The target is the MHD2 domain of human protein unc-13 homolog D.

Target sequence: EDAILPLMKFLEVELCYMNTNLVQENFSSLLTLLWTHTLTVLVEAAASQRSSSLASNRLKIALQNLEICFHAEGCGLPPKALHTATFQALQRDLELQAASSRELIRKY

Starting minibinder sequence: MAEPLTEEEKKEANEILEKIKKEKATNKEWIRYFKLLAKHYASLGTEKGRRIAKILEAHVEFAEAML

The two are predicted to dock like this:
Amino acid sequence: EDAILPLMKFLEVELCYMNTNLVQENFSSLLTLLWTHTLTVLVEAAASQRSSSLASNRLKIALQNLEICFHAEGCGLPPKALHTATFQALQRDLELQAASSRELIRKY
Amino acid sequence: MAEPLTEEEKKEANEILEKIKKEKATNKEWIRYFKLLAKHYASLGTEKGRRIAKILEAHVEFAEAML
Repeated sequence: EDAILPLMKFLEVELCYMNTNLVQENFSSLLTLLWTHTLTVLVEAAASQRSSSLASNRLKIALQNLEICFHAEGCGLPPKALHTATFQALQRDLELQAASSRELIRKY
Repeated sequence: MAEPLTEEEKKEANEILEKIKKEKATNKEWIRYFKLLAKHYASLGTEKGRRIAKILEAHVEFAEAML
């Protein structure tokens, strides 16, 4: 989890460089595959950590950061390509699980 | 210079890509696919190819760490 932010900051730098210097059509297809698998990995991680609302909040923040990284201030994927049905379902699921943690903490 | 994909590796990559298109690839198959793609891009001998290969390798590290 702590490795996510430094790695994604590294990718943000590389994506901006690549957009400036690369052939756009093949790169966009590659970014789409990378994003698709990133979401698939996060869905599996969320499922395996469903019983930990604290871990769900960490994954919610990671998803937010990865979205920013893949958008790369316009150098990467546009919001339309980022906000797939899988992304929306994952975001919603993580938000609900994180809210359950806050309710539990408040009660105790 | 990095070696190009063998014919067997190309066949493997195409088979995994078909599973990806059908939404049936496992995480291990996705990771294998990206490793083969990184090898392909590294073998091109261009700066663009090397940069793409590094992005793919960074993604594989992320995926392996999360799983």

All structures and binding outcomes here are computed predictions, with no measurements behind them.

## Round 1

Binder Asn27, in helix 2, hydrogen-bonds to target His37 and Glu44. What is the expected outcome of mutating Asn27 to Gln?

Result: Improved binding is predicted, and this becomes the working design. Gln27 keeps those bonds, adds one to target Thr40 and rests against Glu44, probably thanks to its longer reach.

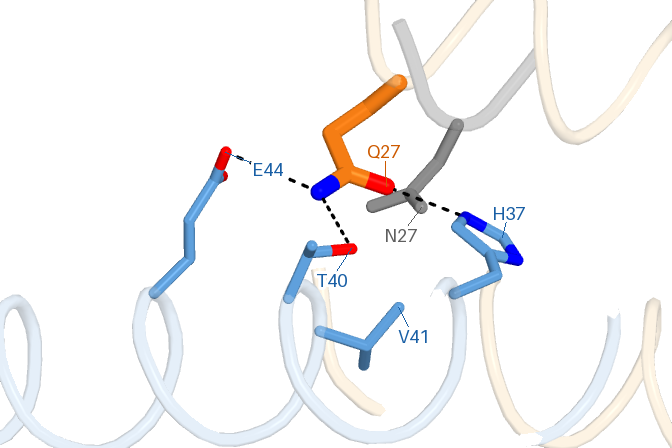
Asn27 to Gln, with the old side chain gray, the new one orange, and target His37, Thr40, Val41 and Glu44 blue. Only one of the repeated predictions is pictured each time, with dashes for its possible hydrogen bonds; the text goes by what most predictions agree on, which may be fewer bonds.

## Round 2

In binder helix 3, Lys48 grazes target Met18, while Leu56 and Met66 contact target Leu34 and Val41, respectively. Does combining Lys48 to His, Leu56 to Phe and Met66 to Phe enhance binding?

Result: No, predicted binding falls, and the mutations are dropped. His48 hydrogen-bonds to target Tyr17 and the Asn21 backbone, Phe56 adds target Leu30, and Phe66 reaches target Glu1, Ile4, Leu42 and Ala45. These gains do not explain the decline.

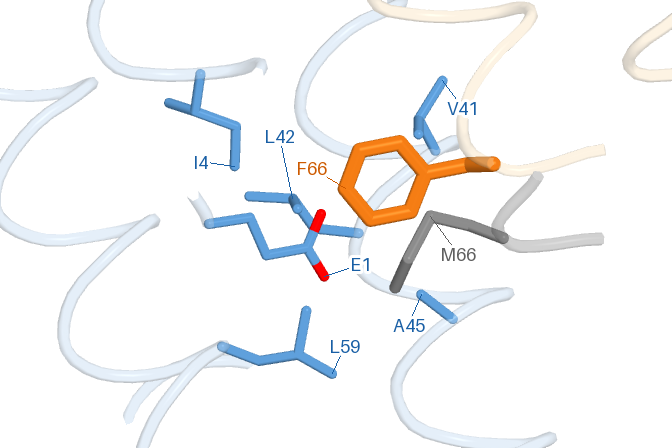
Met66 to Phe, near target Ile4, Val41, Leu42 and Ala45.

## Round 3

Binder His59, in helix 3, lies against target Leu34, His37 and Thr38 and hydrogen-bonds to His37. Is His59 to Leu likely to make the binder stickier?

Result: No, it is predicted to be far less sticky, so His59 stays. The variant cannot be placed reliably on the target, perhaps because leucine's side chain cannot hydrogen-bond to His37.

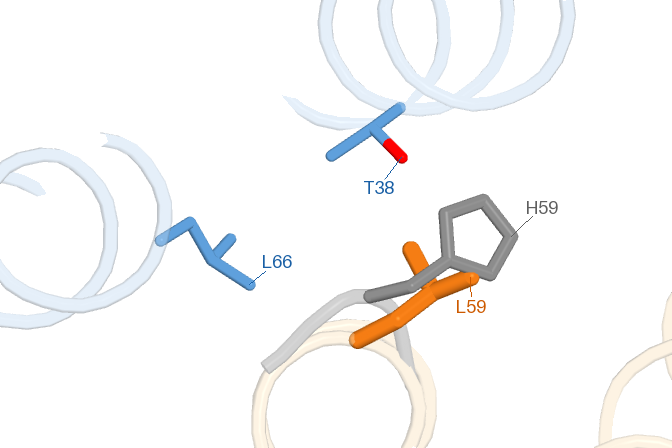
His59 to Leu, with target Thr38 and Leu66 and the old binder overlaid on the new pose.

## Round 4

Binder Ile31 (helix 2) brushes target His37, Ile55 (helix 3) brushes target Leu11, and Leu56 contacts target Leu34. Do Ile31 to Tyr, Ile55 to Met and Leu56 to Trp together weaken the interaction?

Result: Yes, the modelled interaction weakens greatly, and the set is discarded. On the target, Tyr31 meets His37; Met55 meets Phe10, Met18 and Leu34; and Trp56 covers Leu30, Leu33 and Leu34. Binder Phe34 loses target Leu34, suggesting crowding, though no single mutation can be blamed.

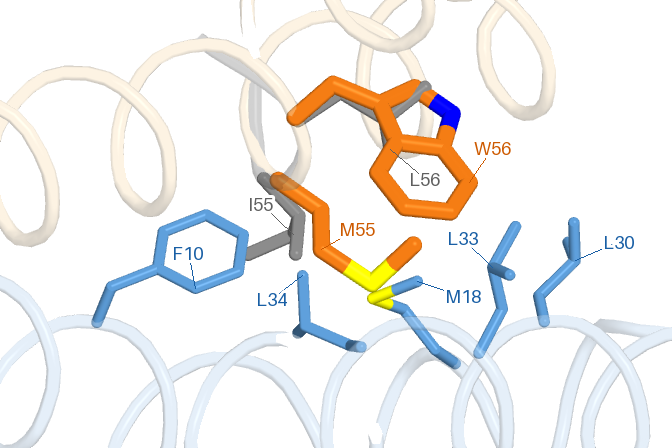
Ile55 to Met and Leu56 to Trp, overlaid in the new pose near target Phe10, Met18 and Leu34.

## Round 5

Binder Lys48 only skims target Met18. How does Lys48 to Pro alter recognition of the target?

Result: Predicted recognition is about the same, and the working design keeps lysine. Pro48 settles against target Leu22, apparently replacing one minor contact with another.

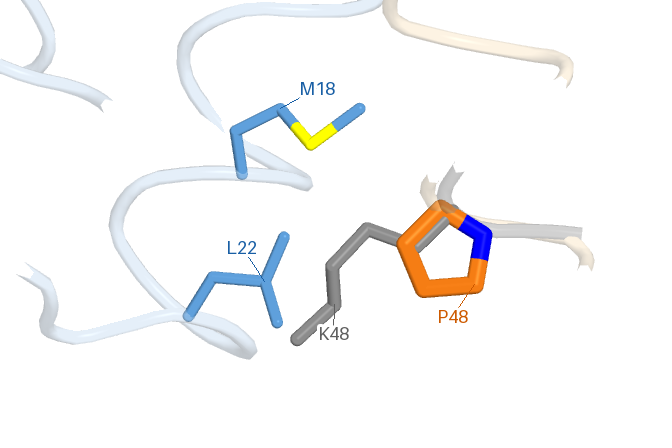
Lys48 to Pro, overlaid in the new pose near target Met18 and Leu22.

## Round 6

Binder Phe34, in helix 2, sits against target Leu33, Leu34 and His37. What is the expected outcome of Phe34 to His?

Result: Diminished binding is predicted, so Phe34 stays. His34 hydrogen-bonds to target His37 but leaves the leucines, and binder Leu56 also loses target Leu34. A polar ring probably suits this greasy patch less well.

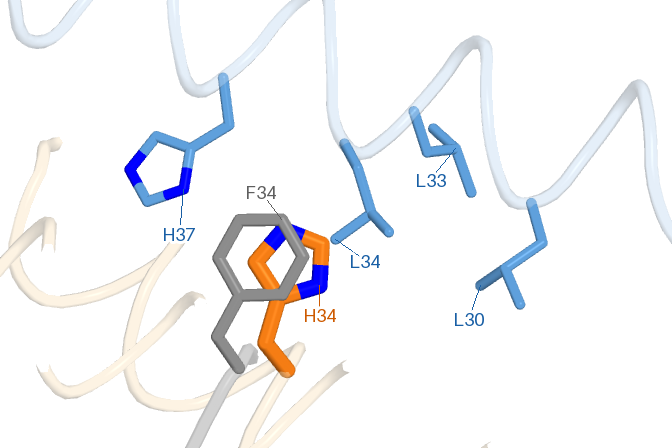
Phe34 to His, beside target Leu30, Leu33, Leu34 and His37.

## Round 7

Binder His59 touches target Leu34, His37 and Thr38, hydrogen-bonding to His37. Does His59 to Trp enhance binding?

Result: No, computed binding drops sharply, and His59 is retained. Trp59 adds target Leu7 and Val41 and hydrogen-bonds to Thr38 instead of His37, while binder Gln27 loses its bonds to target Thr40 and Glu44. The larger ring seems to disrupt the polar network around His37.

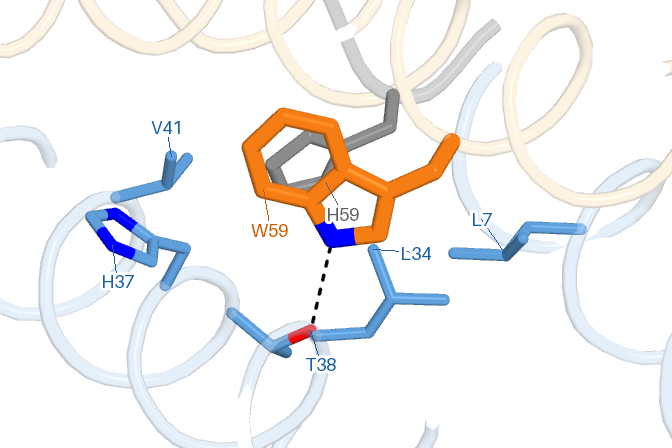
His59 to Trp, among target Leu7, Leu34, His37, Thr38 and Val41.

## Round 8

Binder Phe34 contacts target Leu33, Leu34 and His37, whereas Tyr41, also in helix 2, has no lasting target contact. Are Phe34 to His and Tyr41 to Ile together likely to make the binder stickier?

Result: No, it is predicted to be much less sticky, and neither is kept. His34 hydrogen-bonds to target His37 and retains Leu33, but both it and binder Leu56 lose target Leu34. Replacing Tyr41 might also disturb the binder's fold.

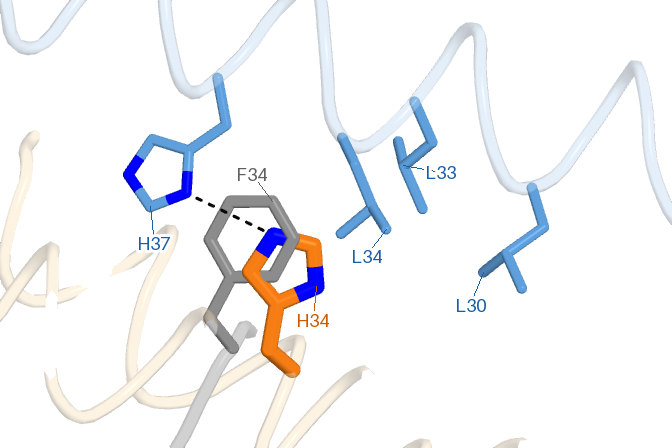
Phe34 to His, with target Leu30, Leu33, Leu34 and His37.

## Round 9

Binder Lys48 makes glancing contact with target Met18. Does Lys48 to Asp weaken the interaction?

Result: No, the predicted interaction is essentially unaffected, and the working design stands. Asp48 touches target Leu22. Tolerance of the reversal suggests that charge matters little here.

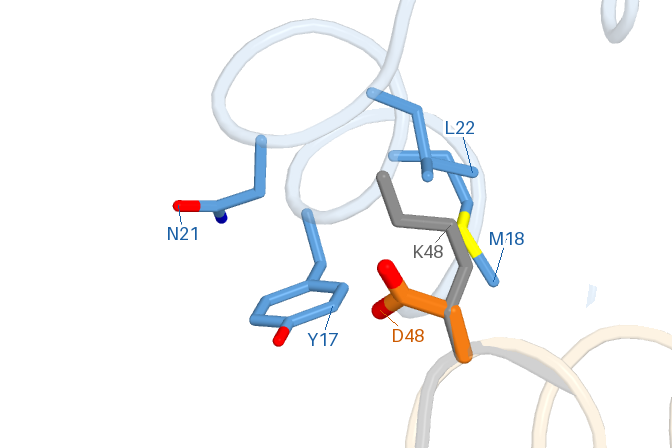
Lys48 to Asp, overlaid in the new pose near target Tyr17, Met18, Asn21 and Leu22.

## Round 10

In binder helix 3, Lys48 grazes target Met18 and Lys54 has no consistent target partner. How do Lys48 to Pro and Lys54 to Gly together alter recognition?

Result: Modelled recognition is roughly unchanged, and neither is adopted. Pro48 meets target Asn19 and Gly54 finds no partner, so both lysines appear dispensable in this design.

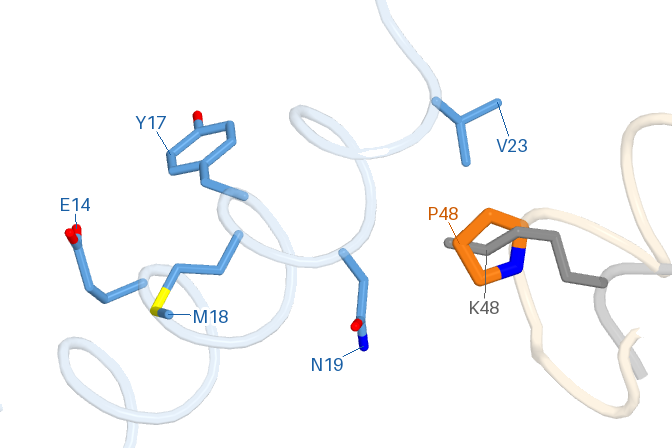
Lys48 to Pro, near target Tyr17, Met18 and Asn19.

## Round 11

Binder Gln27 hydrogen-bonds to target His37, Thr40 and Glu44; Phe34 contacts target Leu33, Leu34 and His37; and Ile55 skims target Leu11. What is the expected outcome of combining Gln27 to His, Phe34 to Leu and Ile55 to Gln?

Result: Greatly diminished binding is predicted, and the set is dropped. The binder shifts: His27 touches target Thr40, Val41 and Glu44 without hydrogen bonds, binder Leu34 misses target Leu33, and Gln55 holds nothing steadily. Lost polar and hydrophobic contacts may both contribute.

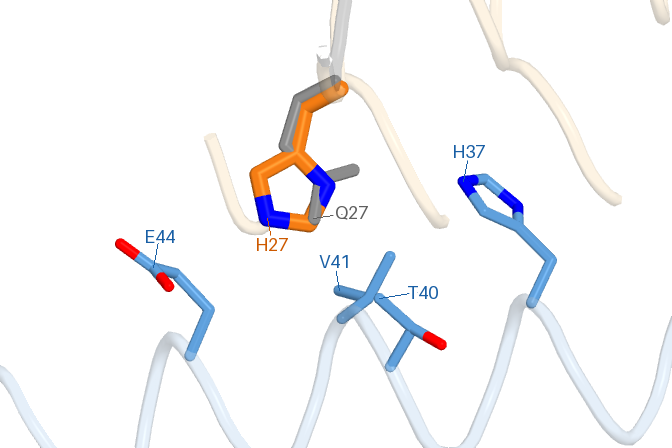
Gln27 to His, overlaid in the new pose near target His37, Thr40, Val41 and Glu44.

## Round 12

In binder helix 3, Ile55 brushes target Leu11 and Ala58 has no stable target contact. Does pairing Ile55 to Leu with Ala58 to Leu enhance binding?

Result: Yes, predicted binding improves, and both enter the working design. Leu55 nestles against target Phe10, Leu11 and Leu34, and Leu58 against target Pro6, Leu7 and Phe10. Together they probably bury enough hydrophobic surface to outweigh binder Leu56 losing target Leu34.

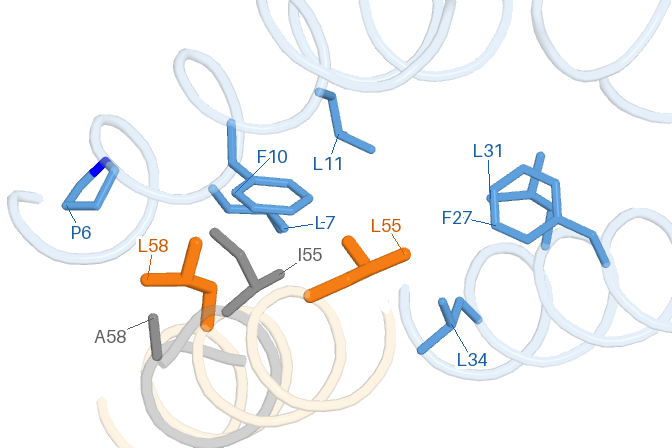
Ile55 to Leu and Ala58 to Leu, with target Pro6, Leu7, Phe10, Leu11 and Leu34.

## Round 13

Binder Lys48 now contacts target Leu22 and Lys54 contacts target Phe10, while the binder's terminal Met1 has no regular partner. Are Met1 to Pro, Lys48 to Pro and Lys54 to Arg together likely to make the binder stickier?

Result: Yes, it is predicted to be slightly stickier, and all three are carried forward. The new residues have the same partners as the old, leaving the small gain unexplained.

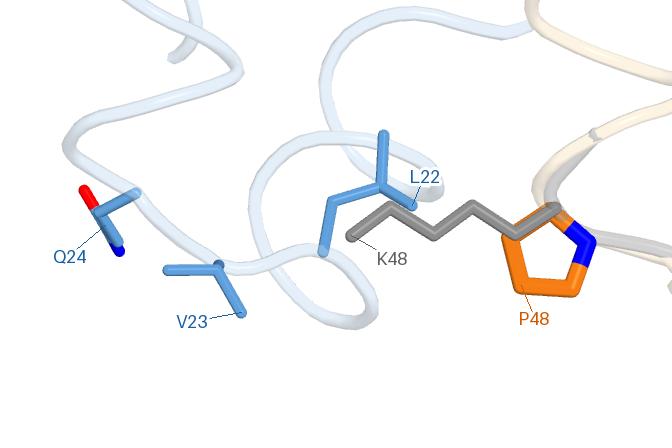
Lys48 to Pro, beside target Leu22, Val23 and Gln24.

## Round 14

Binder Lys22 (helix 1) makes no persistent target contact, and Glu61 (helix 3) grazes target Ala3. Do Lys22 to Ala and Glu61 to Ser together weaken the interaction?

Result: No, the computed interaction is essentially unaffected, and neither is kept. Ala22 remains unengaged and Ser61 still grazes Ala3, suggesting that both positions are peripheral.

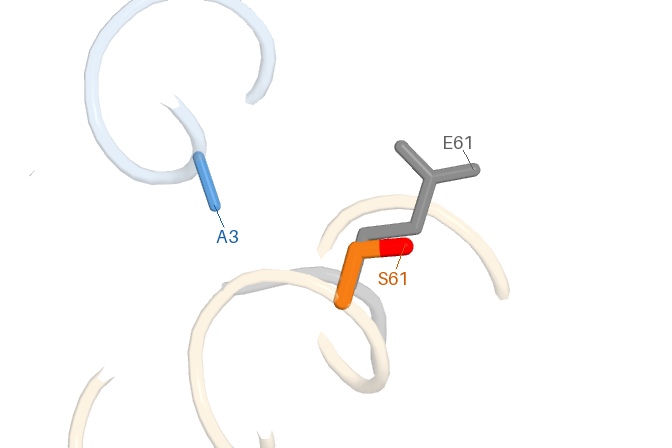
Glu61 to Ser, near target Ala3.

## Round 15

In binder helix 3, Arg51 forms a salt bridge with target Glu14 and leans on Tyr17 and Met18. Binder Leu55 contacts target Phe10, Leu11 and Leu34, and Met66 contacts target Val41. How do Arg51 to Asn, Leu55 to Tyr and Met66 to Phe together alter recognition?

Result: Predicted recognition worsens, and the working design stands. Tyr55 adds target Leu7 and Leu31, and Phe66 adds target Leu42 and Leu59, but Asn51 scarcely reaches target Phe10 and Glu14. The lost salt bridge is a plausible cause, though not isolated.

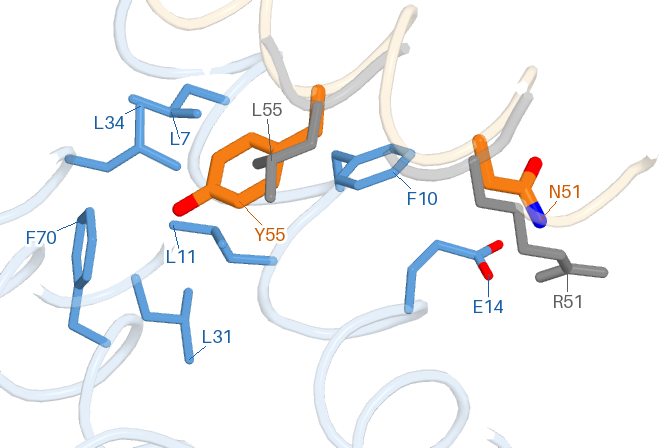
Leu55 to Tyr and Arg51 to Asn, with target Phe10, Leu11, Glu14 and Leu34.

## Round 16

Binder Lys39, in helix 2, has no lasting target contact, and Glu61 skims target Ala3. What is the expected outcome of Lys39 to Arg with Glu61 to Ser?

Result: Binding is predicted to stay about the same, and neither is adopted. Ser61 still skims Ala3, and binder Leu55 loses target Leu11 at little apparent cost. Swapping lysine for arginine preserves the charge, which may make it easy to tolerate.

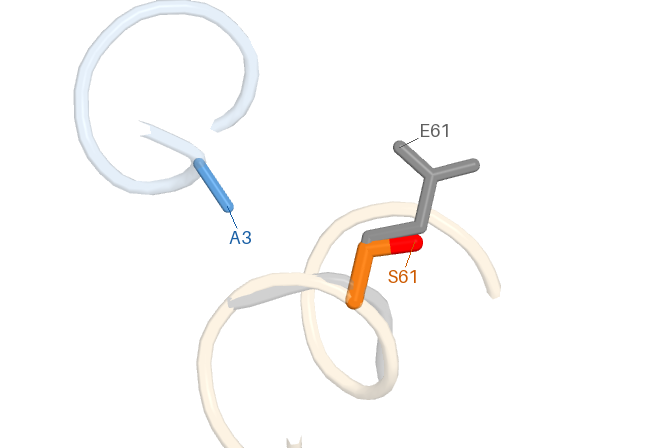
Glu61 to Ser, beside target Ala3.

## Round 17

In binder helix 3, Phe62 fits among target Ile4, Leu7, Thr38, Val41 and Leu66. Beside it, Glu61 brushes target Ala3, and Ala63 brushes target His37 and Val41. Does combining Glu61 to Val, Phe62 to Leu and Ala63 to His enhance binding?

Result: No, predicted binding falls steeply, and the set is discarded. Val61 still brushes Ala3, Leu62 reaches only target Ala3, Ile4 and Leu7, and His63 presses on target His37, Thr38 and Val41. Losing the aromatic ring, crowding by His63, or both could be responsible.

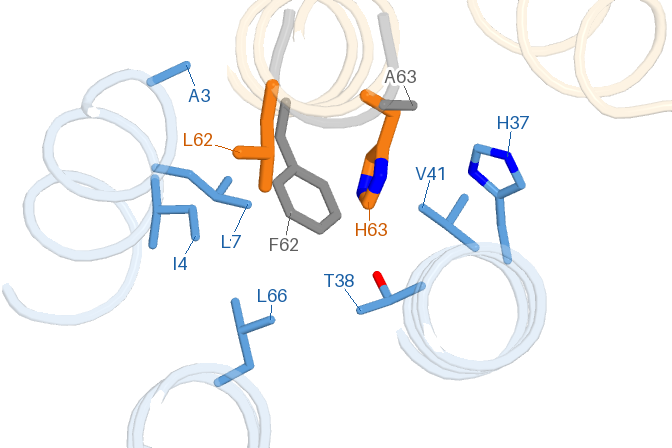
Phe62 to Leu and Ala63 to His, with target Ile4, Leu7, His37, Thr38 and Val41.

## What the predictions favor

The best design, predicted to bind far better than the start, carries Met1 to Pro, Asn27 to Gln, Lys48 to Pro, Lys54 to Arg, Ile55 to Leu and Ala58 to Leu.

Final sequence: PAEPLTEEEKKEANEILEKIKKEKATQKEWIRYFKLLAKHYASLGTEPGRRIARLLELHVEFAEAML

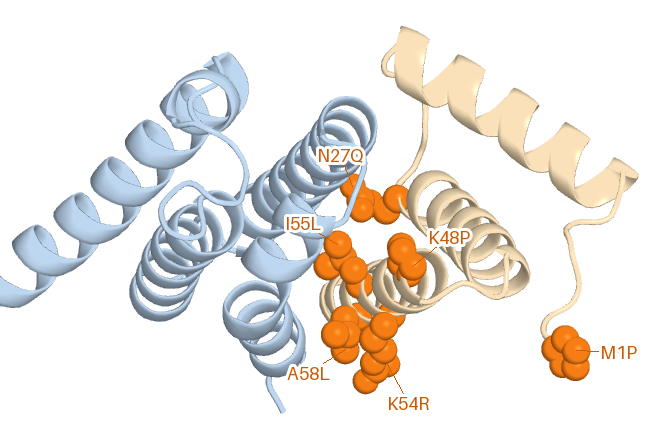
The final complex, with the target pale blue, the binder pale orange and side chains that differ from the start as orange spheres.

The predictions favor a binder that hydrogen-bonds around target His37 and covers the neighboring hydrophobic surface. For the polar part, they favor glutamine at binder position 27, reaching target His37, Thr40 and Glu44, and histidine at 59, bonding to His37.

For the hydrophobic part, they favor phenylalanine at binder position 34, beside Trp30, over target Leu33 and Leu34, and the leucine pair at 55 and 58 around target Phe10. Binder Phe62 and the Arg51 salt bridge to target Glu14 also look worth keeping, although that evidence comes from combined mutations. Binder positions 22, 39, 48, 54 and 61 appear more tolerant.

The predictions disfavor leucine or tryptophan at binder position 59 and a polar ring at 34. They also caution against bulk for its own sake: combinations placing aromatic residues at 55, 56 or 66 touch more of the target yet are predicted to bind less well.